Target, SKP1-like protein 1A from Phalaenopsis equestris: MEVKMASYERRKVTLKSSDGEEFLVEEAVAMESRMICYMIWDGLAGDVIELPGVKGKFLSMIIDFCKKRVAWAAGGDGTLEGLKSDFVKVDLGTLIHLSAASFCLKTNDLVDLTSQTLANRIQGKTIEEICRALNPEE

Starting binder, a 77-residue minibinder: MTEEEIAKQVLENAKAFFKIMYETNSEEQRIIAATILAALYIAAQIELKKLGISKEEREKIIQERMDKAEKEVAEEQ

Here is the predicted structure of the unmutated complex.
């Protein structure tokens, strides 16, 4: 007996960034964010989960990490420490934004990782240097 | 750096980012400033730990300066 193939599809959710980019992701990947977990569990999530504090560029990077973490936990190659190290191999401005996005999403591994990495990188920098990293062209 | 120099740096840097939080109309910019404030807190913890200051005392030193920075910015408005 063949059950409908559509009933075997993994559940997916659409995440919408603050600048309007949409990302269709597996629910298990999205639930690496505690904020998204609460939205889903409380029934506050519609068909689209709006994330008003996170721009699409940085949301996509966090989604990619979450996909790799889920795959690693299911027996994938590499180590969690290596995934974390790779995620923070970015410039200071990008790291600031990733830390802010991780805080908004309450992604446990990433909140601690990005906060600690950011603190280490801004140690000894002036306010001008930190602000310039946020606006590198000017 | 001495304990006093670290504490002064916390106060001055925190004021800059509390001012951004107070003056901006952008929720994104408030979150960015809060993120940098959190990182400044952690950076000060690291520096004070190098001086051998206990966890409880480091937290008090930093939090007092963060609170003062926030209050002074609010009073300037």
């Amino acid at each position: 007996m063949e059950v409908k193939m559509a009933s075997y599809e993994r559940r997916k959710v659409t995440l919408k960034s603050s600048d309007g980019e949409e990302f269709l992701v597996e629910e298990a990947v999205a639930m690496e964010s505690r904020m998204i977990c609460y939205m889903i569990w409380d029934g506050l999530a519609g068909d689209v989960i709006e994330l008003p504090g996170v721009k699409g560029k940085f949301l996509s990077m966090i989604i990619d990490f979450c996909k790799k973490r889920v795959a690693w936990a299911a027996g994938g190659d590499g180590t969690l420490e290596g995934l974390k190290s790779d995620f923070v191999k970015v410039d200071l401005g990008t790291l600031i934004h990733l830390s802010a996005a991780s805080f908004c999403l309450k992604t446990n591994d990433l909140v601690d990782l990005t906060s600690q990495t950011l603190a280490n990188r801004i140690q000894g920098k002036t306010i001008e240097e930190i602000c310039r990293a946020l606006n590198p062209e000017e | 750096m001495t304990e006093e120099e670290i504490a002064k740096q916390v106060l001055e840097n925190a004021k800059a980012f509390f001012k951004i939080m107070y003056e901006t109309n952008s929720e994104e910019q408030r979150i960015i400033a809060a993120t940098i404030l959190a990182a400044l807190y952690i950076a000060a913890q690291i520096e004070l730990k190098k001086l051998g200051i206990s966890k409880e005392e480091r937290e008090k030193i930093i939090q007092e300066r963060m609170d003062k920075a926030e209050k002074e910015v609010a009073e300037e408005q």

The site is mostly helical. Target Ile96, Ala100, Leu118, Ile122 and Ile127 offer nonpolar surface, with polar Lys55, Ser115 and Gln123 nearby. The binder lays its second helix across this area, while its first meets the region around target Ile127.

Every structure and outcome here is computed, with no measured affinity behind it. Each variant makes swaps in the incumbent, the best binder so far.

## Variant 1

Q: Rank N13L, F17N and I31T together against the starting design: which is predicted to bind more strongly?

A: The starting design, by far. The variant has no reliable pose. Binder Asn13 originally touches target Ile127, Phe17 covers target Ile127, Ile130 and Cys131, and Ile31 meets target Cys104. Making the latter two polar probably sacrifices hydrophobic burial.

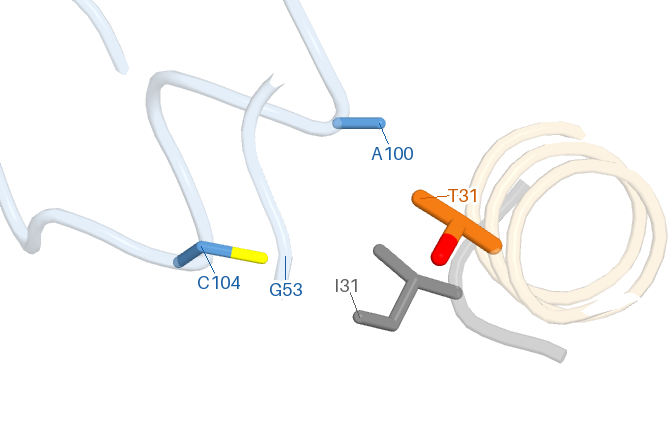
I31T overlaid on the earlier pose near target Ala100 and Cys104, with the old side chain gray, the new orange and target residues blue. The close-ups each come from a single predicted structure, whose polar contacts are dashed; a bond that most other predictions lack is treated as absent in the text.

## Variant 2

Q: Which way does predicted affinity move with I20M and I31V?

A: Upward, making this the incumbent. Binder Ile20 has no lasting contact, whereas the longer, flexible Met20 reaches target Ile127 and Cys131. The smaller Val31 leaves target Cys104 and grazes Ala100. Binder Asn13 also gains a hydrogen bond to target Ile127's backbone. Methionine's reach may help, but neither swap is tested alone.

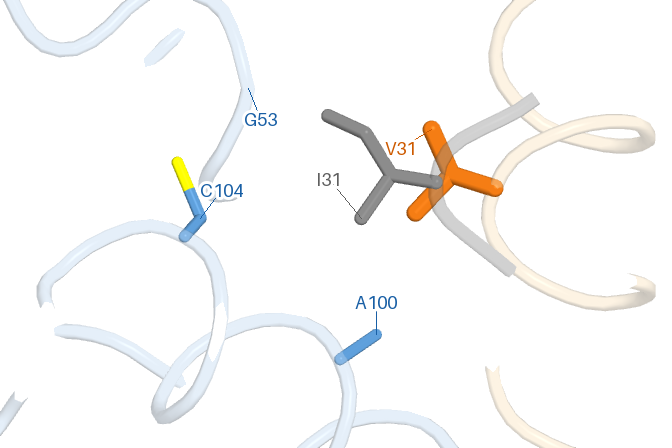
I31V beside target Ala100 and Cys104.

## Variant 3

Q: Do I32D and I42K make the modelled association less stable?

A: Yes, it becomes less stable. Binder Ile32 rests on target Ile96 and His97; Asp32 hydrogen-bonds to His97 and touches Leu134, but loses Ile96. Binder Lys42 keeps isoleucine's contacts with target Ser115 and Ala119 and adds Gln116. One hydrogen bond may not repay moving a carboxylate from water into greasy surroundings.

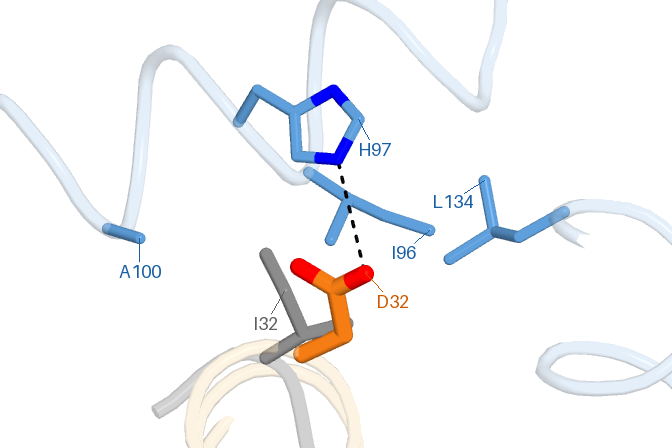
I32D among target Ile96, His97 and Leu134.

## Variant 4

Q: True or false: Y22A, L40I and E47Q change predicted binding very little.

A: False; it deteriorates. Binder Leu40 sits against target Ile122 and Ile127, while Ile40, branched nearer its backbone, only brushes Ile122. Binder Gln47 still touches target Gln123 but loses glutamate's hydrogen bond. Position 22 makes no steady contact either way. Looser packing at 40 is a plausible cause.

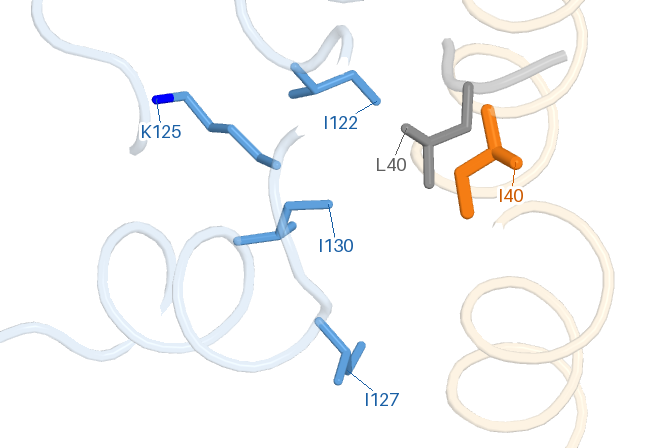
L40I near target Ile122 and Ile127.

## Variant 5

Q: Which should bind more strongly, the incumbent or a variant with I32D and A38D?

A: The incumbent, by a wide predicted margin. No trustworthy pose emerges. Binder Ala38 has no regular contact to lose, but Ile32 leans on target Ile96 and His97, so charge at 32 is again a suspect.

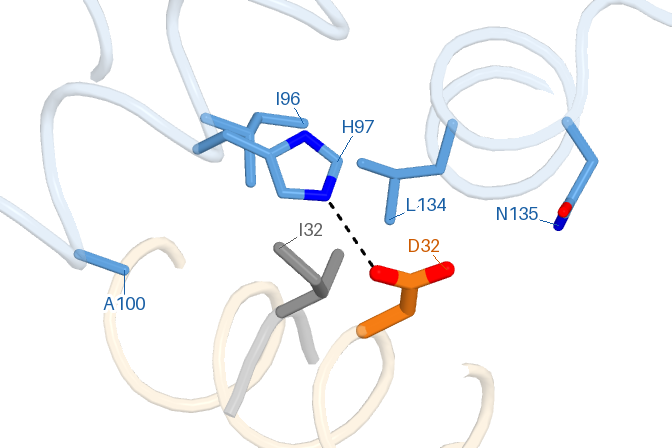
I32D near target Ile96, His97 and Ala100.

## Variant 6

Q: Where do N13H and E59I take computed affinity?

A: Sharply downward, leaving the pose uncertain. Binder Asn13 hydrogen-bonds to the backbone of target Ile127, while Glu59, in the third helix, has no steady target contact. Either swap could be responsible, and the contacts cannot say which.

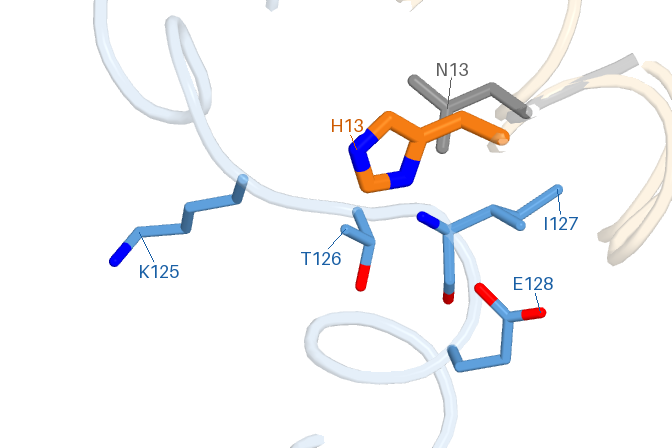
N13H overlaid on the earlier pose near target Lys125, Thr126 and Ile127.

## Variant 7

Q: Is the complex predicted to be less stable with A39V and L40V?

A: Yes, much less, and the binder finds no settled position. Binder Ala39 nestles against target Leu118, Ala119 and Ile122, and Leu40 reaches target Ile122 and Ile127. Valine may be too wide for the first spot and too short for the second; it also suits helices less well.

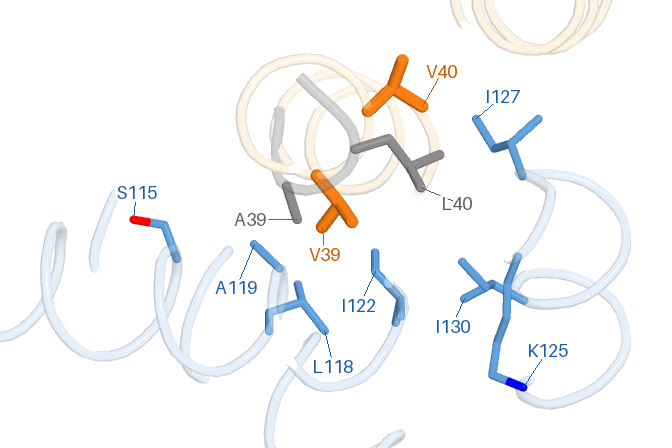
A39V and L40V overlaid on the earlier pose near target Leu118, Ala119, Ile122 and Ile127.

## Variant 8

Q: True or false: modelled binding hardly changes with E28Y, A39V and K50L.

A: False; it deteriorates severely, with no dependable pose. Tyrosine cannot reproduce binder Glu28's salt bridge to target Lys55, and valine again enlarges the snug Ala39. Binder Lys50 only skims target Gln123, so the other two swaps seem likelier culprits.

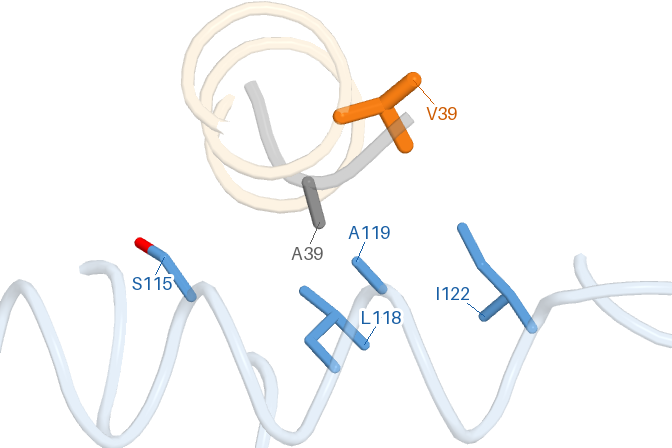
A39V beside target Leu118, Ala119 and Ile122.

## Variant 9

Q: Set I32H and A39L against the incumbent: which has the stronger predicted binding?

A: The incumbent, overwhelmingly. The variant's placement is unresolved. Histidine brings a polar ring to the binder position facing target Ile96 and His97, and leucine adds bulk where alanine meets target Leu118, Ala119 and Ile122. Crowding at 39 would fit both valine and leucine, though neither is tried alone.

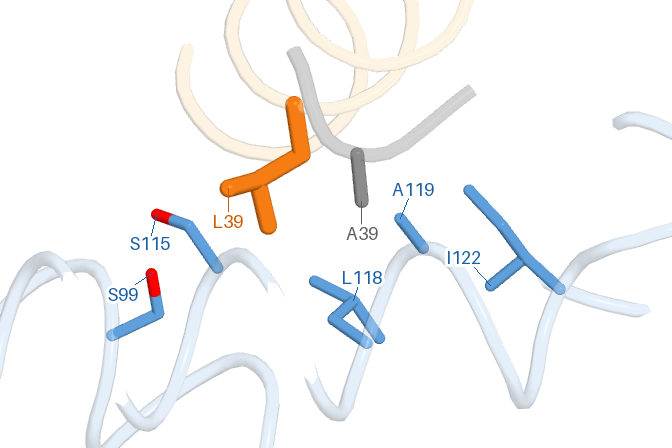
A39L near target Leu118, Ala119 and Ile122.

## Variant 10

Q: In which direction do A16M and A43E shift expected affinity?

A: Steeply downward, without a credible pose. Binder Ala16 touches target Glu128, and Ala43 lightly meets target Ala119 and Gln123. These small side chains may let the helices approach closely, which long replacements could obstruct.

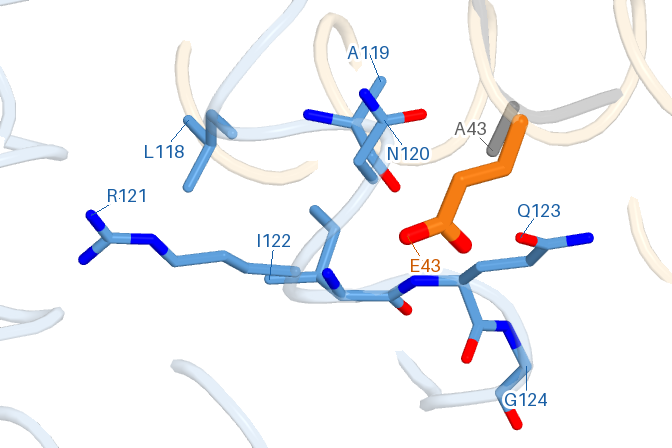
A43E overlaid on the earlier pose near target Ala119, Ile122 and Gln123.

## Variant 11

Q: Do N13H, Q29K and E47Q destabilize the predicted complex?

A: No, it becomes more stable, and all three carry forward. Binder His13 shifts asparagine's hydrogen bond from target Ile127's backbone to Lys125's, and lies against Ile127. Binder Phe17 regains target Ile130 and Cys131 as Met20 loses its contacts. Position 29 still has no steady partner, and Gln47 gives up the hydrogen bond to target Gln123.

Histidine's ability to both bond and pack may help. Its acceptance here casts suspicion on E59I in variant 6.

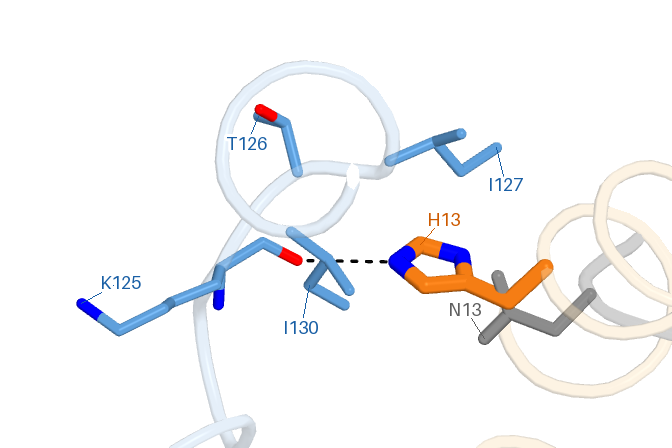
N13H beside target Lys125, Thr126 and Ile127.

## Variant 12

Q: True or false: I32D and T35V leave predicted binding nearly unchanged.

A: False; it falls heavily, and no convincing pose remains. Binder Ile32 now contacts target Ile96, His97 and Leu134, while Thr35 meets target Ser99 and Ala100. Valine roughly preserves threonine's shape, making aspartate the likelier problem.

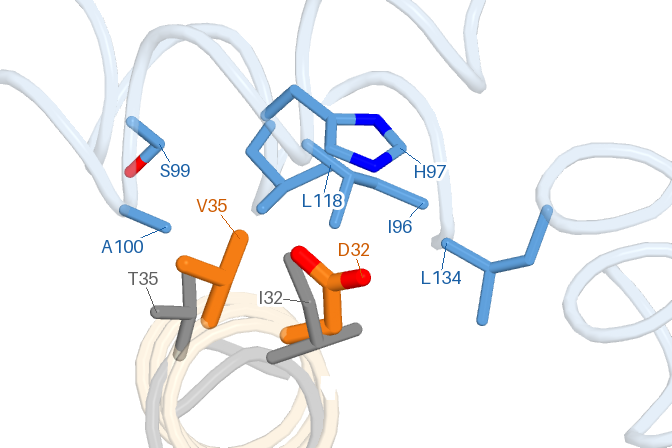
T35V and I32D overlaid on the earlier pose near target Ile96, Ser99, Ala100 and Leu134.

## Variant 13

Q: Which is modelled to bind more strongly, a variant with H13S, E28Q and L40M or the incumbent?

A: The incumbent, by a long way. Binder Ser13 still touches target Ile127 but loses the hydrogen bond to Lys125's backbone. Neutral Gln28 reduces the salt bridge with target Lys55 to simple contact, while Met40 keeps target Ile122. Binder Ala16 and Phe17 also lose target Ile127, suggesting that the first helix has loosened.

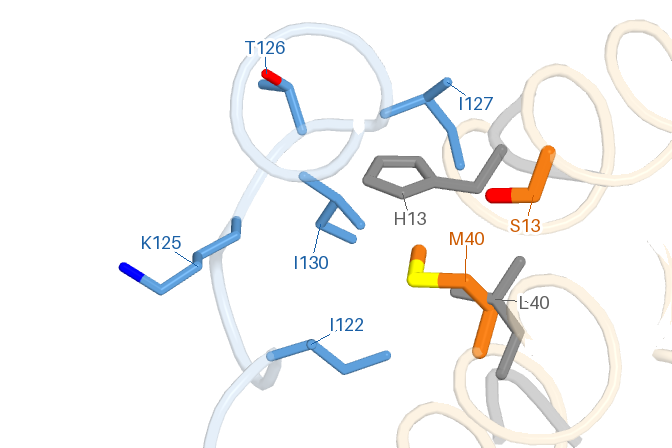
H13S and L40M near target Ile122, Lys125 and Ile127.

## Variant 14

Q: How does predicted affinity respond to T35V and A38D?

A: It rises, and this becomes the incumbent. Replacing threonine's hydroxyl with a methyl, binder Val35 keeps target Ser99 and Ala100 and adds the hydrophobic Phe103. Binder Asp38 hydrogen-bonds to target Ser115, where alanine had no lasting partner. Either could contribute. Both fared badly alongside I32D, which strengthens the case against that swap.

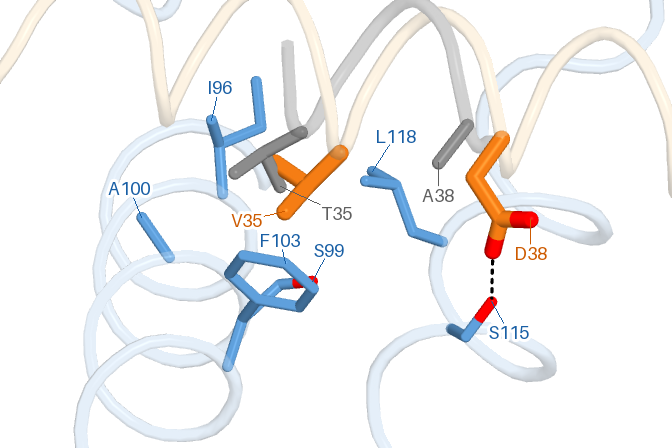
T35V and A38D near target Ser99, Ala100, Phe103 and Ser115.

## Variant 15

Q: Do I32D and D67N weaken the computed association?

A: Yes, greatly, and the pose becomes unreliable. Binder Asp67, in the third helix, has no steady target contact, while Ile32 rests on target Leu134. Placing charge beside that leucine is the probable cost.

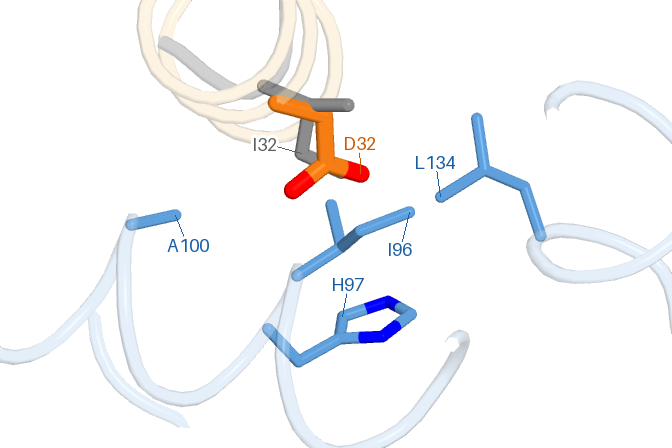
I32D overlaid on the earlier pose near target Ile96, His97 and Leu134.

## Variant 16

Q: True or false: A33Y and I42K make little difference to predicted binding.

A: True, so the incumbent stays. Binder position 33 makes no regular contact as alanine or tyrosine. Binder Lys42 trades isoleucine's packing on target Ser115 and Ala119 for a hydrogen bond to Ser115, perhaps an even exchange. That points to I32D as the main liability in variant 3.

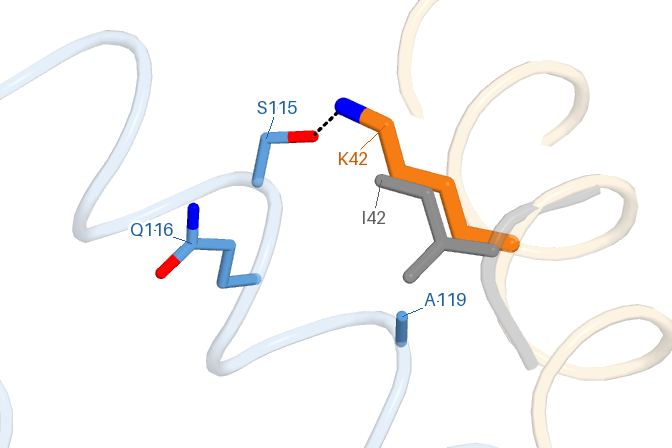
I42K beside target Ser115, Gln116 and Ala119.

## What this target wants

The best design is variant 14, predicted to bind far better than the start, with a confidently modelled interface. It carries N13H, I20M, Q29K, I31V, T35V, A38D and E47Q.

Final binder: MTEEEIAKQVLEHAKAFFKMMYETNSEEKRVIAAVILDALYIAAQIQLKKLGISKEEREKIIQERMDKAEKEVAEEQ

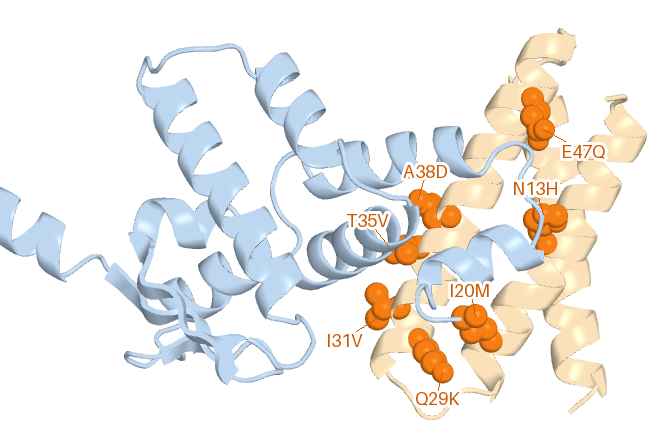
The final complex, with the target pale blue, the binder pale orange and side chains changed from the start as orange spheres.

Since swaps always come in groups, lessons about single positions are inferences. The predictions favor a nonpolar face on the binder's second helix: Val31 against target Ala100 and Cys104, Ile32 against Leu134, Val35 against Phe103, Ile36 against Ile96, and Leu40 against Ile122. From the first helix, binder Phe17 covers target Ile127, Ile130 and Cys131. Small alanines appear to suit binder positions 16, 39 and 43.

Polar groups are favored where they find a suitable partner: binder Glu28 with target Lys55, binder Asp38 with target Ser115, and binder His13 with the backbone of target Lys125. Binder position 42 seems to accept either isoleucine or lysine.

The predictions argue most consistently against aspartate at binder position 32 and extra bulk at 39. Replacing Leu40 or removing Glu28's charge also accompanies weaker predicted binding each time.